Student: A glutamate sits beside a run of phenylalanines on one helix of our target, chloroplastic GCN5-related N-acetyltransferase 10.

The target sequence: MGHLPQSLYSAAGPKFPYPGSSGLGVDQRKLTWSRFPVFLRCASTESLTSLTQNNAAEIELKYLVSQHGWDVRRLNRDDEDEIRRVSLVQAEAFHIPLALFDDFFFMFFQAEVLSALLYKLKNSPPDRYACLVAEQTSETETLSSSSVVGVVDVTAQTESSVLRYFPGVEEYLYVSGLAVSKSQRRKKMASTLLKACDVLCYLWGFKLLALRAYEDDAAARNLYSNAGYSVVETDPLWTSTWIGRKRRVLMSKRFS

The starting minibinder, 63 residues long: SKKTAKELYKEFFKEFVAYFREKLGSLVAMQAKDPDLSLGDANAIMAKTFDESLEEFIKLVSQ

This is the structural model for those sequences.
Amino acid sequence: MGHLPQSLYSAAGPKFPYPGSSGLGVDQRKLTWSRFPVFLRCASTESLTSLTQNNAAEIELKYLVSQHGWDVRRLNRDDEDEIRRVSLVQAEAFHIPLALFDDFFFMFFQAEVLSALLYKLKNSPPDRYACLVAEQTSETETLSSSSVVGVVDVTAQTESSVLRYFPGVEEYLYVSGLAVSKSQRRKKMASTLLKACDVLCYLWGFKLLALRAYEDDAAARNLYSNAGYSVVETDPLWTSTWIGRKRRVLMSKRFS
Amino acid sequence: SKKTAKELYKEFFKEFVAYFREKLGSLVAMQAKDPDLSLGDANAIMAKTFDESLEEFIKLVSQ
Repeated sequence: MGHLPQSLYSAAGPKFPYPGSSGLGVDQRKLTWSRFPVFLRCASTESLTSLTQNNAAEIELKYLVSQHGWDVRRLNRDDEDEIRRVSLVQAEAFHIPLALFDDFFFMFFQAEVLSALLYKLKNSPPDRYACLVAEQTSETETLSSSSVVGVVDVTAQTESSVLRYFPGVEEYLYVSGLAVSKSQRRKKMASTLLKACDVLCYLWGFKLLALRAYEDDAAARNLYSNAGYSVVETDPLWTSTWIGRKRRVLMSKRFS
Repeated sequence: SKKTAKELYKEFFKEFVAYFREKLGSLVAMQAKDPDLSLGDANAIMAKTFDESLEEFIKLVSQ
């Protein structure tokens, strides 16, 4: 059943910047395992890393970050309702209403966001892609049928468009799809999601986080700057797409 | 010989959906070609394609 347009909107410009995905493995962690606690020094690196990270995250760190009334964890890939809610939160955040048949277009756009999420969940190693979700801390409120109100994607990537600015870095984590629903305290929820990206960066052993923000989105750029991201490069004026693609800035956060 | 507004709407909607499923791109494919593509960019690309295809669809069903 389709939806008829209830209201008409026009305007371009997403509320939050969004980047893409890609990934690679890391072998140097084998050489430094002796620096980790005993529970991290077991079996084969690939199998142990996956088991240890999953077990530690599920048992000790169900929530990667809990602050300001927001709890951030990984998406439960076995929960179809949660996956659909995530696709809705992201689609609503990035959608610009059309003049005609907007309800139908939005259904299609959300369906494609859902398909891309499912594709990543199925085809990415668990230590190279994560969908992080934010929900209210249970002690403050639990009456909603939808618990997920914020989302961000984190993907291991090796794109030359980023790596050319970081000699000696072979891979990084790319932050994309940051979306918060229209609830109050959206800035604190977004900052908590970004802190969870930092935690994941540490747990997976990456030294670099990267993202892109639209050049003209001052609110997003201030959010990322306050989270410790710095501008690396602005898209050249001549690289605009014929579809009206806006200029973006590459921002990064380094860890020692 | 007369169709209700509801029956005409259902027929239009069915043809509309089928037409656009073939015209609009896949987000998976778009992101595979351009890992830097944001959801906002994908929304804009798909919206432009939708608007252009809608005008073509209206011409097709009006003939």

Tutor: That is the target's Glu112, next to its greasy patch of Phe101, Phe104, Phe105, Phe108 and Phe109. The binder's helices cover this area, while a binder loop reaches toward the target's polar Arg212, Tyr214, Arg245 and Arg248. Every structure and binding outcome here is computed, not measured.

Student: How should Phe20Tyr + Val28Gln + Ala32Leu + Asn43His compare with the start?

Tutor: Binding is likely improved. In the third helix, His43 keeps asparagine's hydrogen bonds to target His95 and the Ile96 backbone, and its ring adds packing against target Ile96 and Phe105. Tyr20 settles on target Phe108, Leu32 reaches target Tyr119, and Gln28 keeps valine's partners. The binder shifts, and its Arg21 pairs with target Glu112. This step cannot divide the credit, and all four changes enter the baseline.

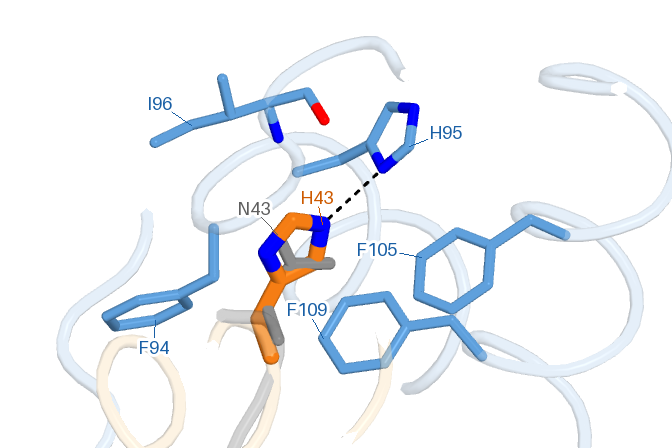
Asn43His amid target Phe94, His95, Ile96, Phe105 and Phe109, with the old side chain gray, the new one orange and target residues blue. In every panel, a dashed line is a polar contact in that particular model; the text goes by what most predictions agree on, which may be fewer bonds.

Student: What does Leu27Ala + Ser38Ala + His43Leu + Asp51Asn do to affinity?

Tutor: It sharply reduces predicted affinity, so the baseline stays. Ala27 loses leucine's hold on target Glu112, Val113 and Ala116. The side chains of Ala38 and Leu43 cannot hydrogen bond, and links to target Tyr214, His95 and Ile96 vanish as the binder docks differently.

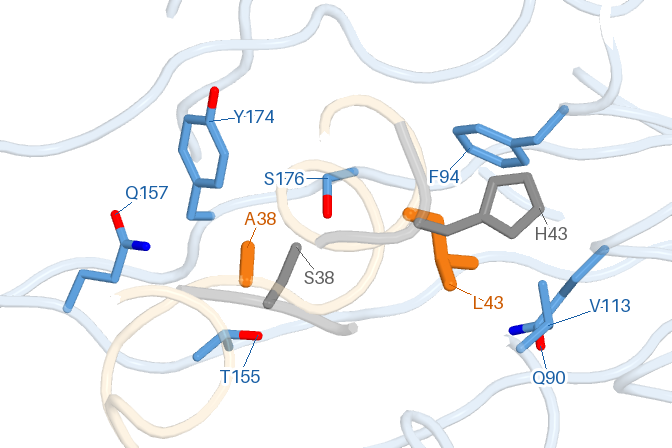
His43Leu + Ser38Ala near target Gln90, Phe94, Val113 and Tyr174, with the old binder overlaid on the new pose.

Student: Is Ser26Ala + Met30Lys + Lys33Arg + Met46Ile an upgrade or a downgrade?

Tutor: A large predicted downgrade. Flexible Met46 in the third helix spans target Phe105, Phe108, Phe109 and Glu112, while the shorter, branched isoleucine reaches only Phe105 and Glu112. The first helix also loses packing. The other three new residues make no lasting contact, though that does not prove them harmless.

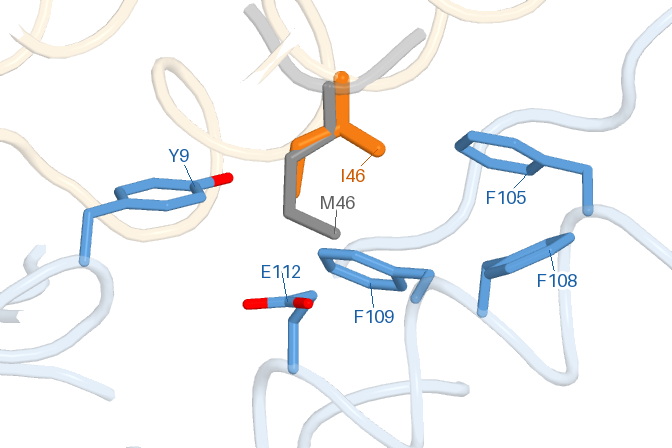
Met46Ile beside target Phe105, Phe108, Phe109 and Glu112.

Student: True or false: Ser26Gln weakens binding.

Tutor: True, predicted binding becomes far weaker. Ser26, in the loop before the second helix, only grazes target Glu112, and glutamine finds no partner. Yet the binder shifts, losing its Arg21 salt bridge and packing by Phe16 and Leu24. Serine may shape a turn that positions the helices.

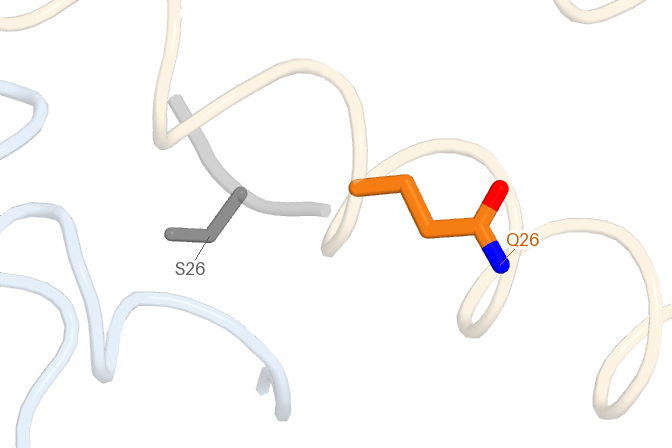
Ser26Gln, with the old binder overlaid on the new pose and no target residue near enough to draw.

Student: What's the likely effect of Val17Pro + Leu24Lys + Ser26Arg + Leu37Gln?

Tutor: Likely a heavy loss in binding. Lys24 trades packing on target Phe108 for a salt bridge to target Glu112, but binder Arg21 and Leu27 lose their bonds to that glutamate. Proline may distort the first helix, and neither Arg26 nor Gln37 holds the target.

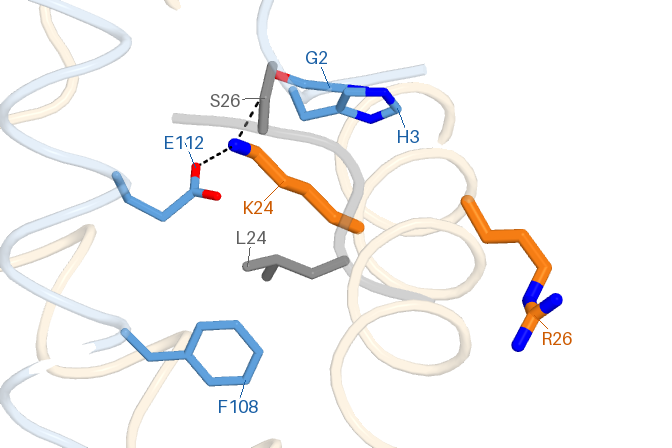
Leu24Lys + Ser26Arg with target Phe108 and Glu112.

Student: How should Gln31Val + Pro35Phe + Ser38Ile + Asp51Met compare with the baseline?

Tutor: Binding is likely much impaired, and the variant cannot be placed reliably. In the baseline loop, Pro35 rests on target Glu159 and Ser38 hydrogen bonds to target Tyr214. Those are plausible places for damage, since binder Gln31 and Asp51 hardly reach the target.

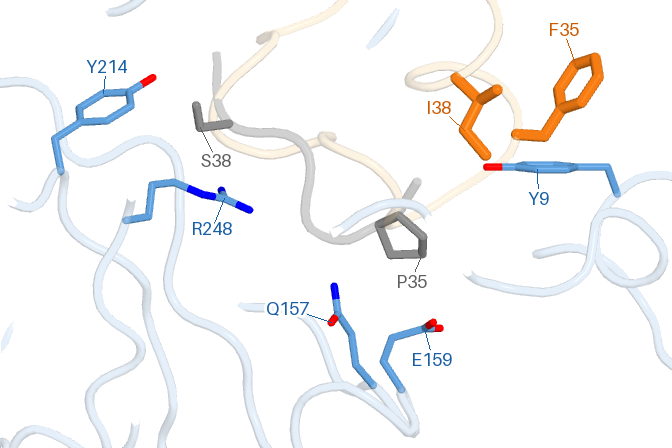
Pro35Phe + Ser38Ile overlaid on the earlier pose, near target Gln157, Glu159, Tyr214 and Arg248.

Student: What happens to affinity with Ser26Thr + Lys33Leu + His43Arg + Ala47Arg?

Tutor: It is predicted to fall steeply, with no dependable binding arrangement. His43 and Ala47 both lie against target Phe105, so two long, charged arginines probably suit that greasy surface poorly. Replacing Ser26 may add to the cost.

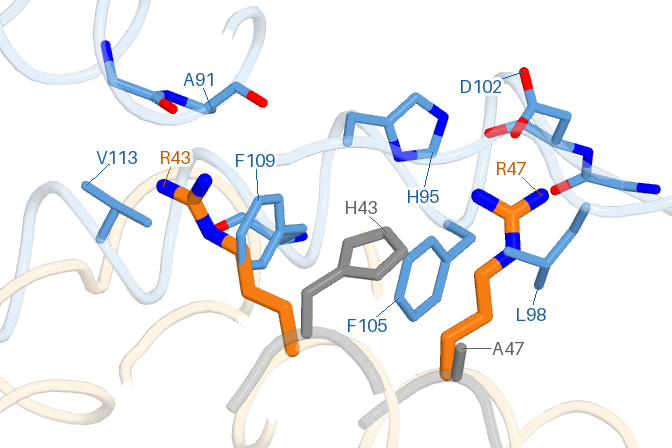
His43Arg + Ala47Arg overlaid on the earlier pose, near target His95, Leu98, Phe105 and Phe109.

Student: Is Asp36Ser an upgrade or a downgrade?

Tutor: Neither; it is a predicted sideways move, and Asp36 stays. Serine gives up this loop position's salt bridge to target Arg212 and hydrogen bond to target Ser161, but keeps the backbone bond to target Arg248. The charge seems dispensable, perhaps because water competes for such pairings.

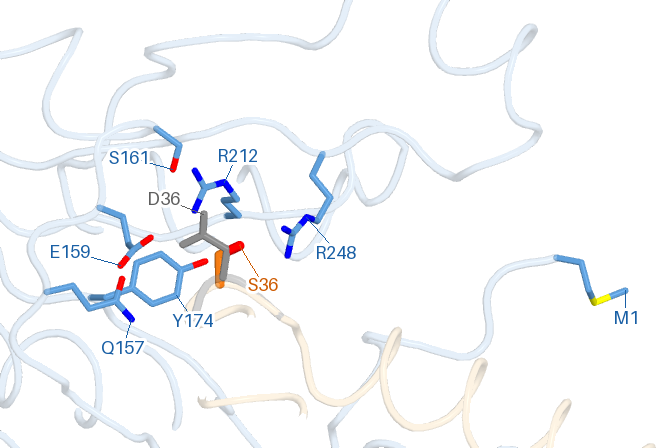
Asp36Ser near target Ser161, Arg212 and Arg248.

Student: True or false: Phe16Glu + Val17His + Tyr20Phe + Met30Leu weakens binding.

Tutor: True, and by a wide predicted margin. Binder positions 16 and 17 lose target Phe104, and position 20 loses target Phe108, while position 30 stays out of contact. Putting charged and polar groups against those rings probably loosens the first helix's grip.

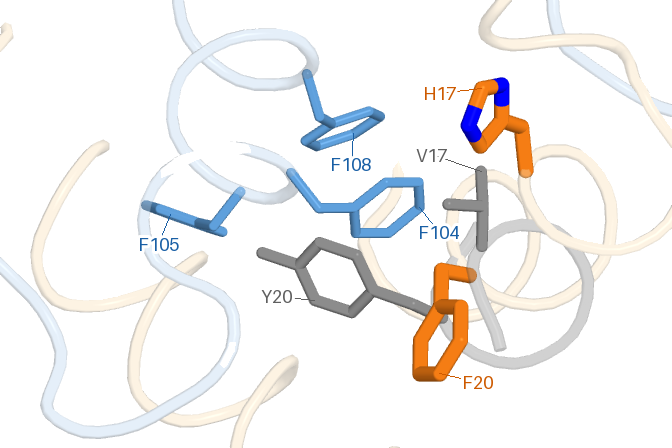
Val17His + Tyr20Phe with target Phe104, Phe105 and Phe108.

Student: What's the likely effect of Phe13Gln?

Tutor: Likely a gain in binding, and it joins the baseline. In the first helix, Phe13 touches target Phe101 and Phe104, whereas glutamine keeps only Phe104. Binder Val17, Arg21 and Leu24 also lose packing in this comparison, so the contacts do not explain the gain.

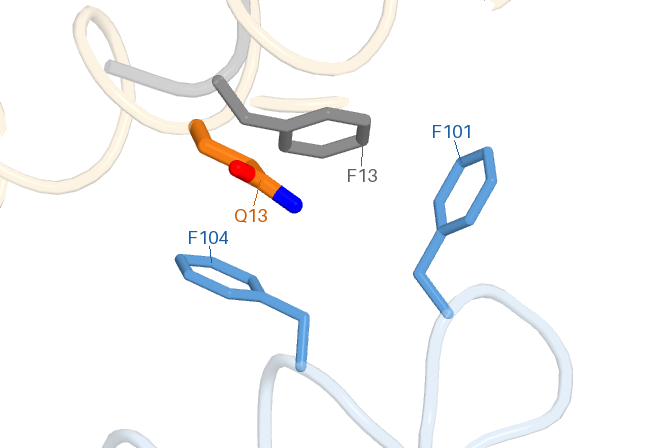
Phe13Gln beside target Phe101 and Phe104.

Student: How should Tyr9Ile + Tyr20Ser + Ala47Leu + Leu54Gln compare with that baseline?

Tutor: Binding is likely comparable, and none is kept. Ser20 loses tyrosine's hydrogen bond to target Glu112 and most of its contact with target Phe108, while the larger Leu47 adds target Leu98. Ile9 and Gln54 still touch target Phe101. Gains and losses may cancel.

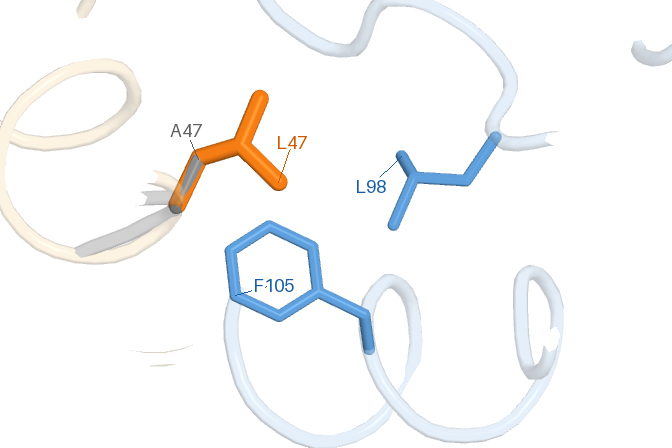
Ala47Leu beside target Leu98 and Phe105.

Student: What does Phe16Leu + Tyr20Phe + Leu27Ile + Ser38Glu do to affinity?

Tutor: It reduces predicted affinity. Ile27 adds contact with target Phe109, but Leu16 no longer reaches target Phe108. Removing the hydroxyls at binder positions 20 and 38 also removes hydrogen bonds to target Glu112 and Tyr214. Any of these changes could contribute.

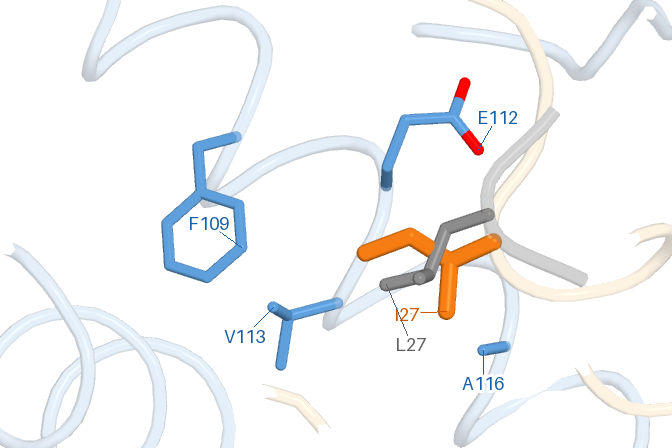
Leu27Ile among target Phe109, Glu112, Val113 and Ala116.

Student: Is Leu27Met + Leu39Trp + His43Ile + Met46Ile an upgrade or a downgrade?

Tutor: A severe predicted downgrade, with no trustworthy placement. All four original residues engage the target. Tryptophan may be too bulky where Leu39 meets target Gln90 and Phe94, and isoleucine cannot supply His43's hydrogen bonds.

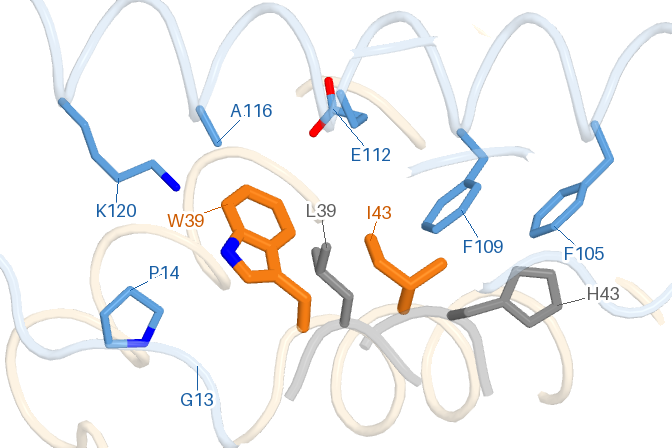
His43Ile + Leu39Trp overlaid on the earlier pose, with target Phe105, Phe109, Glu112 and Ala116.

Student: True or false: Pro35Lys weakens binding.

Tutor: True, it becomes far weaker in the prediction. Lysine keeps contact with target Glu159, loses target Lys15 and makes a backbone hydrogen bond to target Gln157. That modest exchange hardly explains the drop. Proline's rigid ring may hold the binder loop in shape.

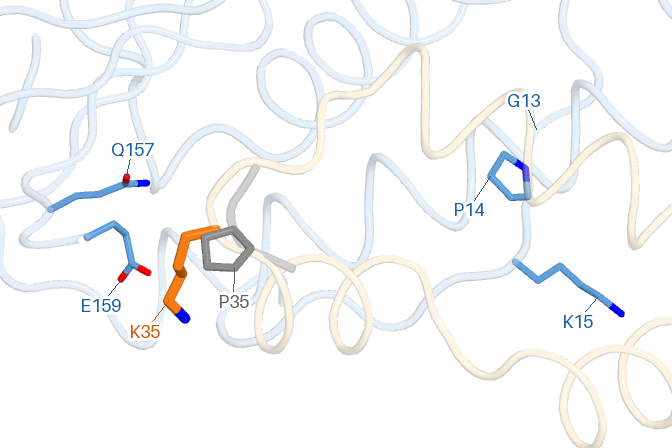
Pro35Lys near target Lys15, Gln157 and Glu159.

Student: What's the likely effect of Asp41Leu + Ala47Gly + Phe50Ala + Leu54Phe?

Tutor: Likely a major loss in binding, with the docking left uncertain. Leucine cannot reproduce Asp41's hydrogen bond to target Tyr214 or salt bridge to target Arg245. Alanine removes the Phe50 ring from among target Leu98, Phe101, Phe104 and Phe105, and glycine may destabilize the third helix.

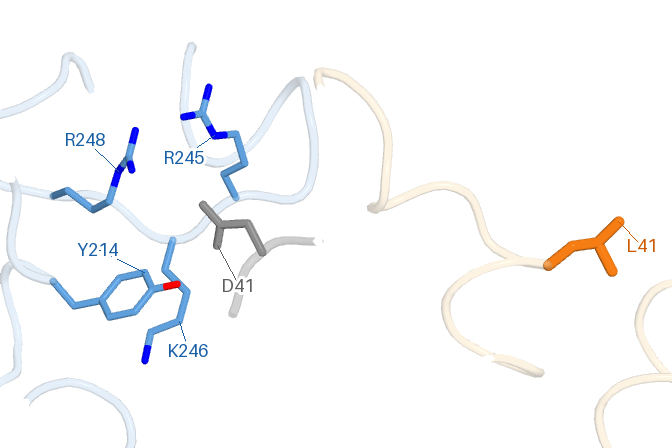
Asp41Leu overlaid on the earlier pose, near target Tyr214, Arg245, Lys246 and Arg248.

Student: How should Tyr9Phe compare with the baseline?

Tutor: Binding is likely comparable, so Tyr9 stays. Either ring on the first helix rests against target Phe101, and phenylalanine also touches target Phe104. The hydroxyl appears to matter little.

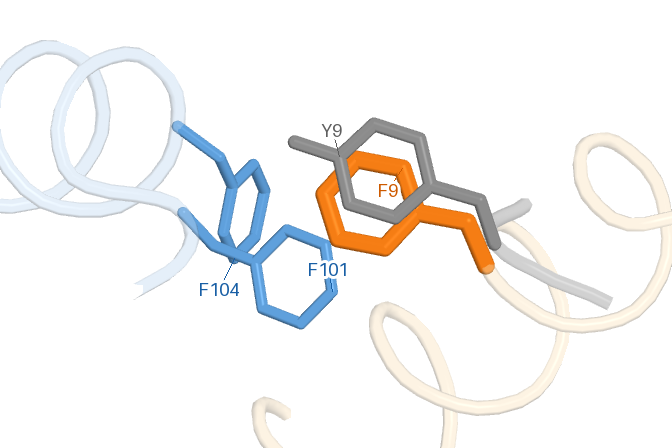
Tyr9Phe beside target Phe101 and Phe104.

Student: What does Tyr20Gln + Gln28Asn + Pro35His + Asp36Phe do to affinity?

Tutor: It greatly reduces expected affinity, and no convincing complex emerges. The changes take Tyr20's ring off target Phe108, shorten Gln28 and put a greasy ring where Asp36 meets target Arg212. They also remove Pro35, whose replacement by lysine is costly even alone.

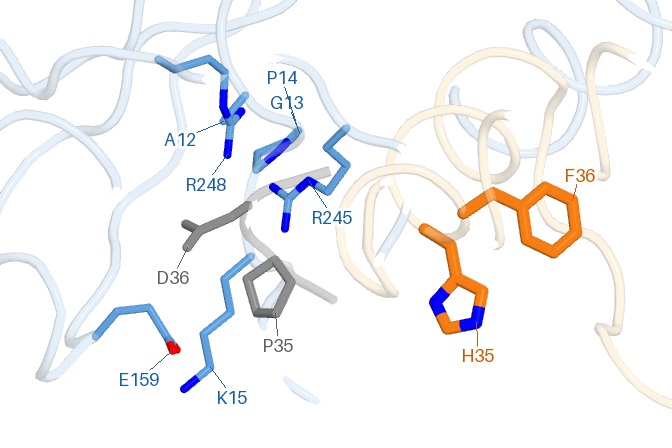
Asp36Phe + Pro35His overlaid on the earlier pose, near target Lys15, Glu159, Arg245 and Arg248.

Student: Is Gln28Val an upgrade or a downgrade?

Tutor: A predicted downgrade. Restoring the starting valine in the second helix isolates one of the first step's changes and supports keeping glutamine. The binder shifts, but both residues lie against target Ala116 and Tyr119, so the contacts leave the preference unexplained.

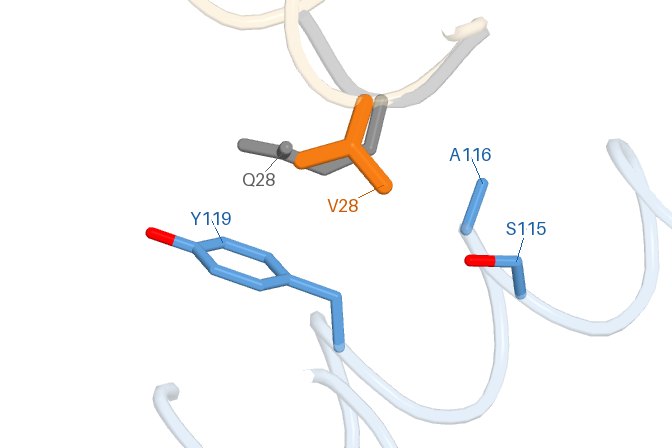
Gln28Val beside target Ser115, Ala116 and Tyr119.

Student: Which design comes out best?

Tutor: The one carrying Phe13Gln + Phe20Tyr + Val28Gln + Ala32Leu + Asn43His. It is predicted to bind far better than the start, with a confidently modelled interface.

Its sequence: SKKTAKELYKEFQKEFVAYYREKLGSLQAMQLKDPDLSLGDAHAIMAKTFDESLEEFIKLVSQ

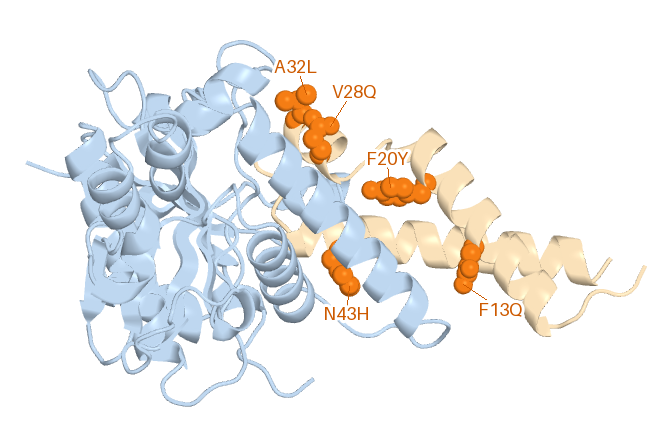
The final complex, with the target pale blue, the binder pale orange and side chains that differ from the start as orange spheres.

Student: What does this target want from a binder?

Tutor: The predictions favor hydrophobic cover for the target's phenylalanine-rich surface and its surroundings, supplied by binder Phe16, Leu27, Leu39, Met46 and Phe50. They favor a ring that both packs and hydrogen bonds at His43, with Ser38 and Asp41 as polar partners for target Tyr214 and Asp41 also pairing with target Arg245. Those preferences are inferred from grouped changes.

Single changes speak more directly: they favor glutamine over the starting residues at binder positions 13 and 28, and keeping small Ser26 and rigid Pro35 in the loops. Tyr9Phe and Asp36Ser are tolerated. The predictions argue against putting charges onto the aromatic patch, trimming the central hydrophobic side chains, or treating a loop residue as free to change just because it makes little contact.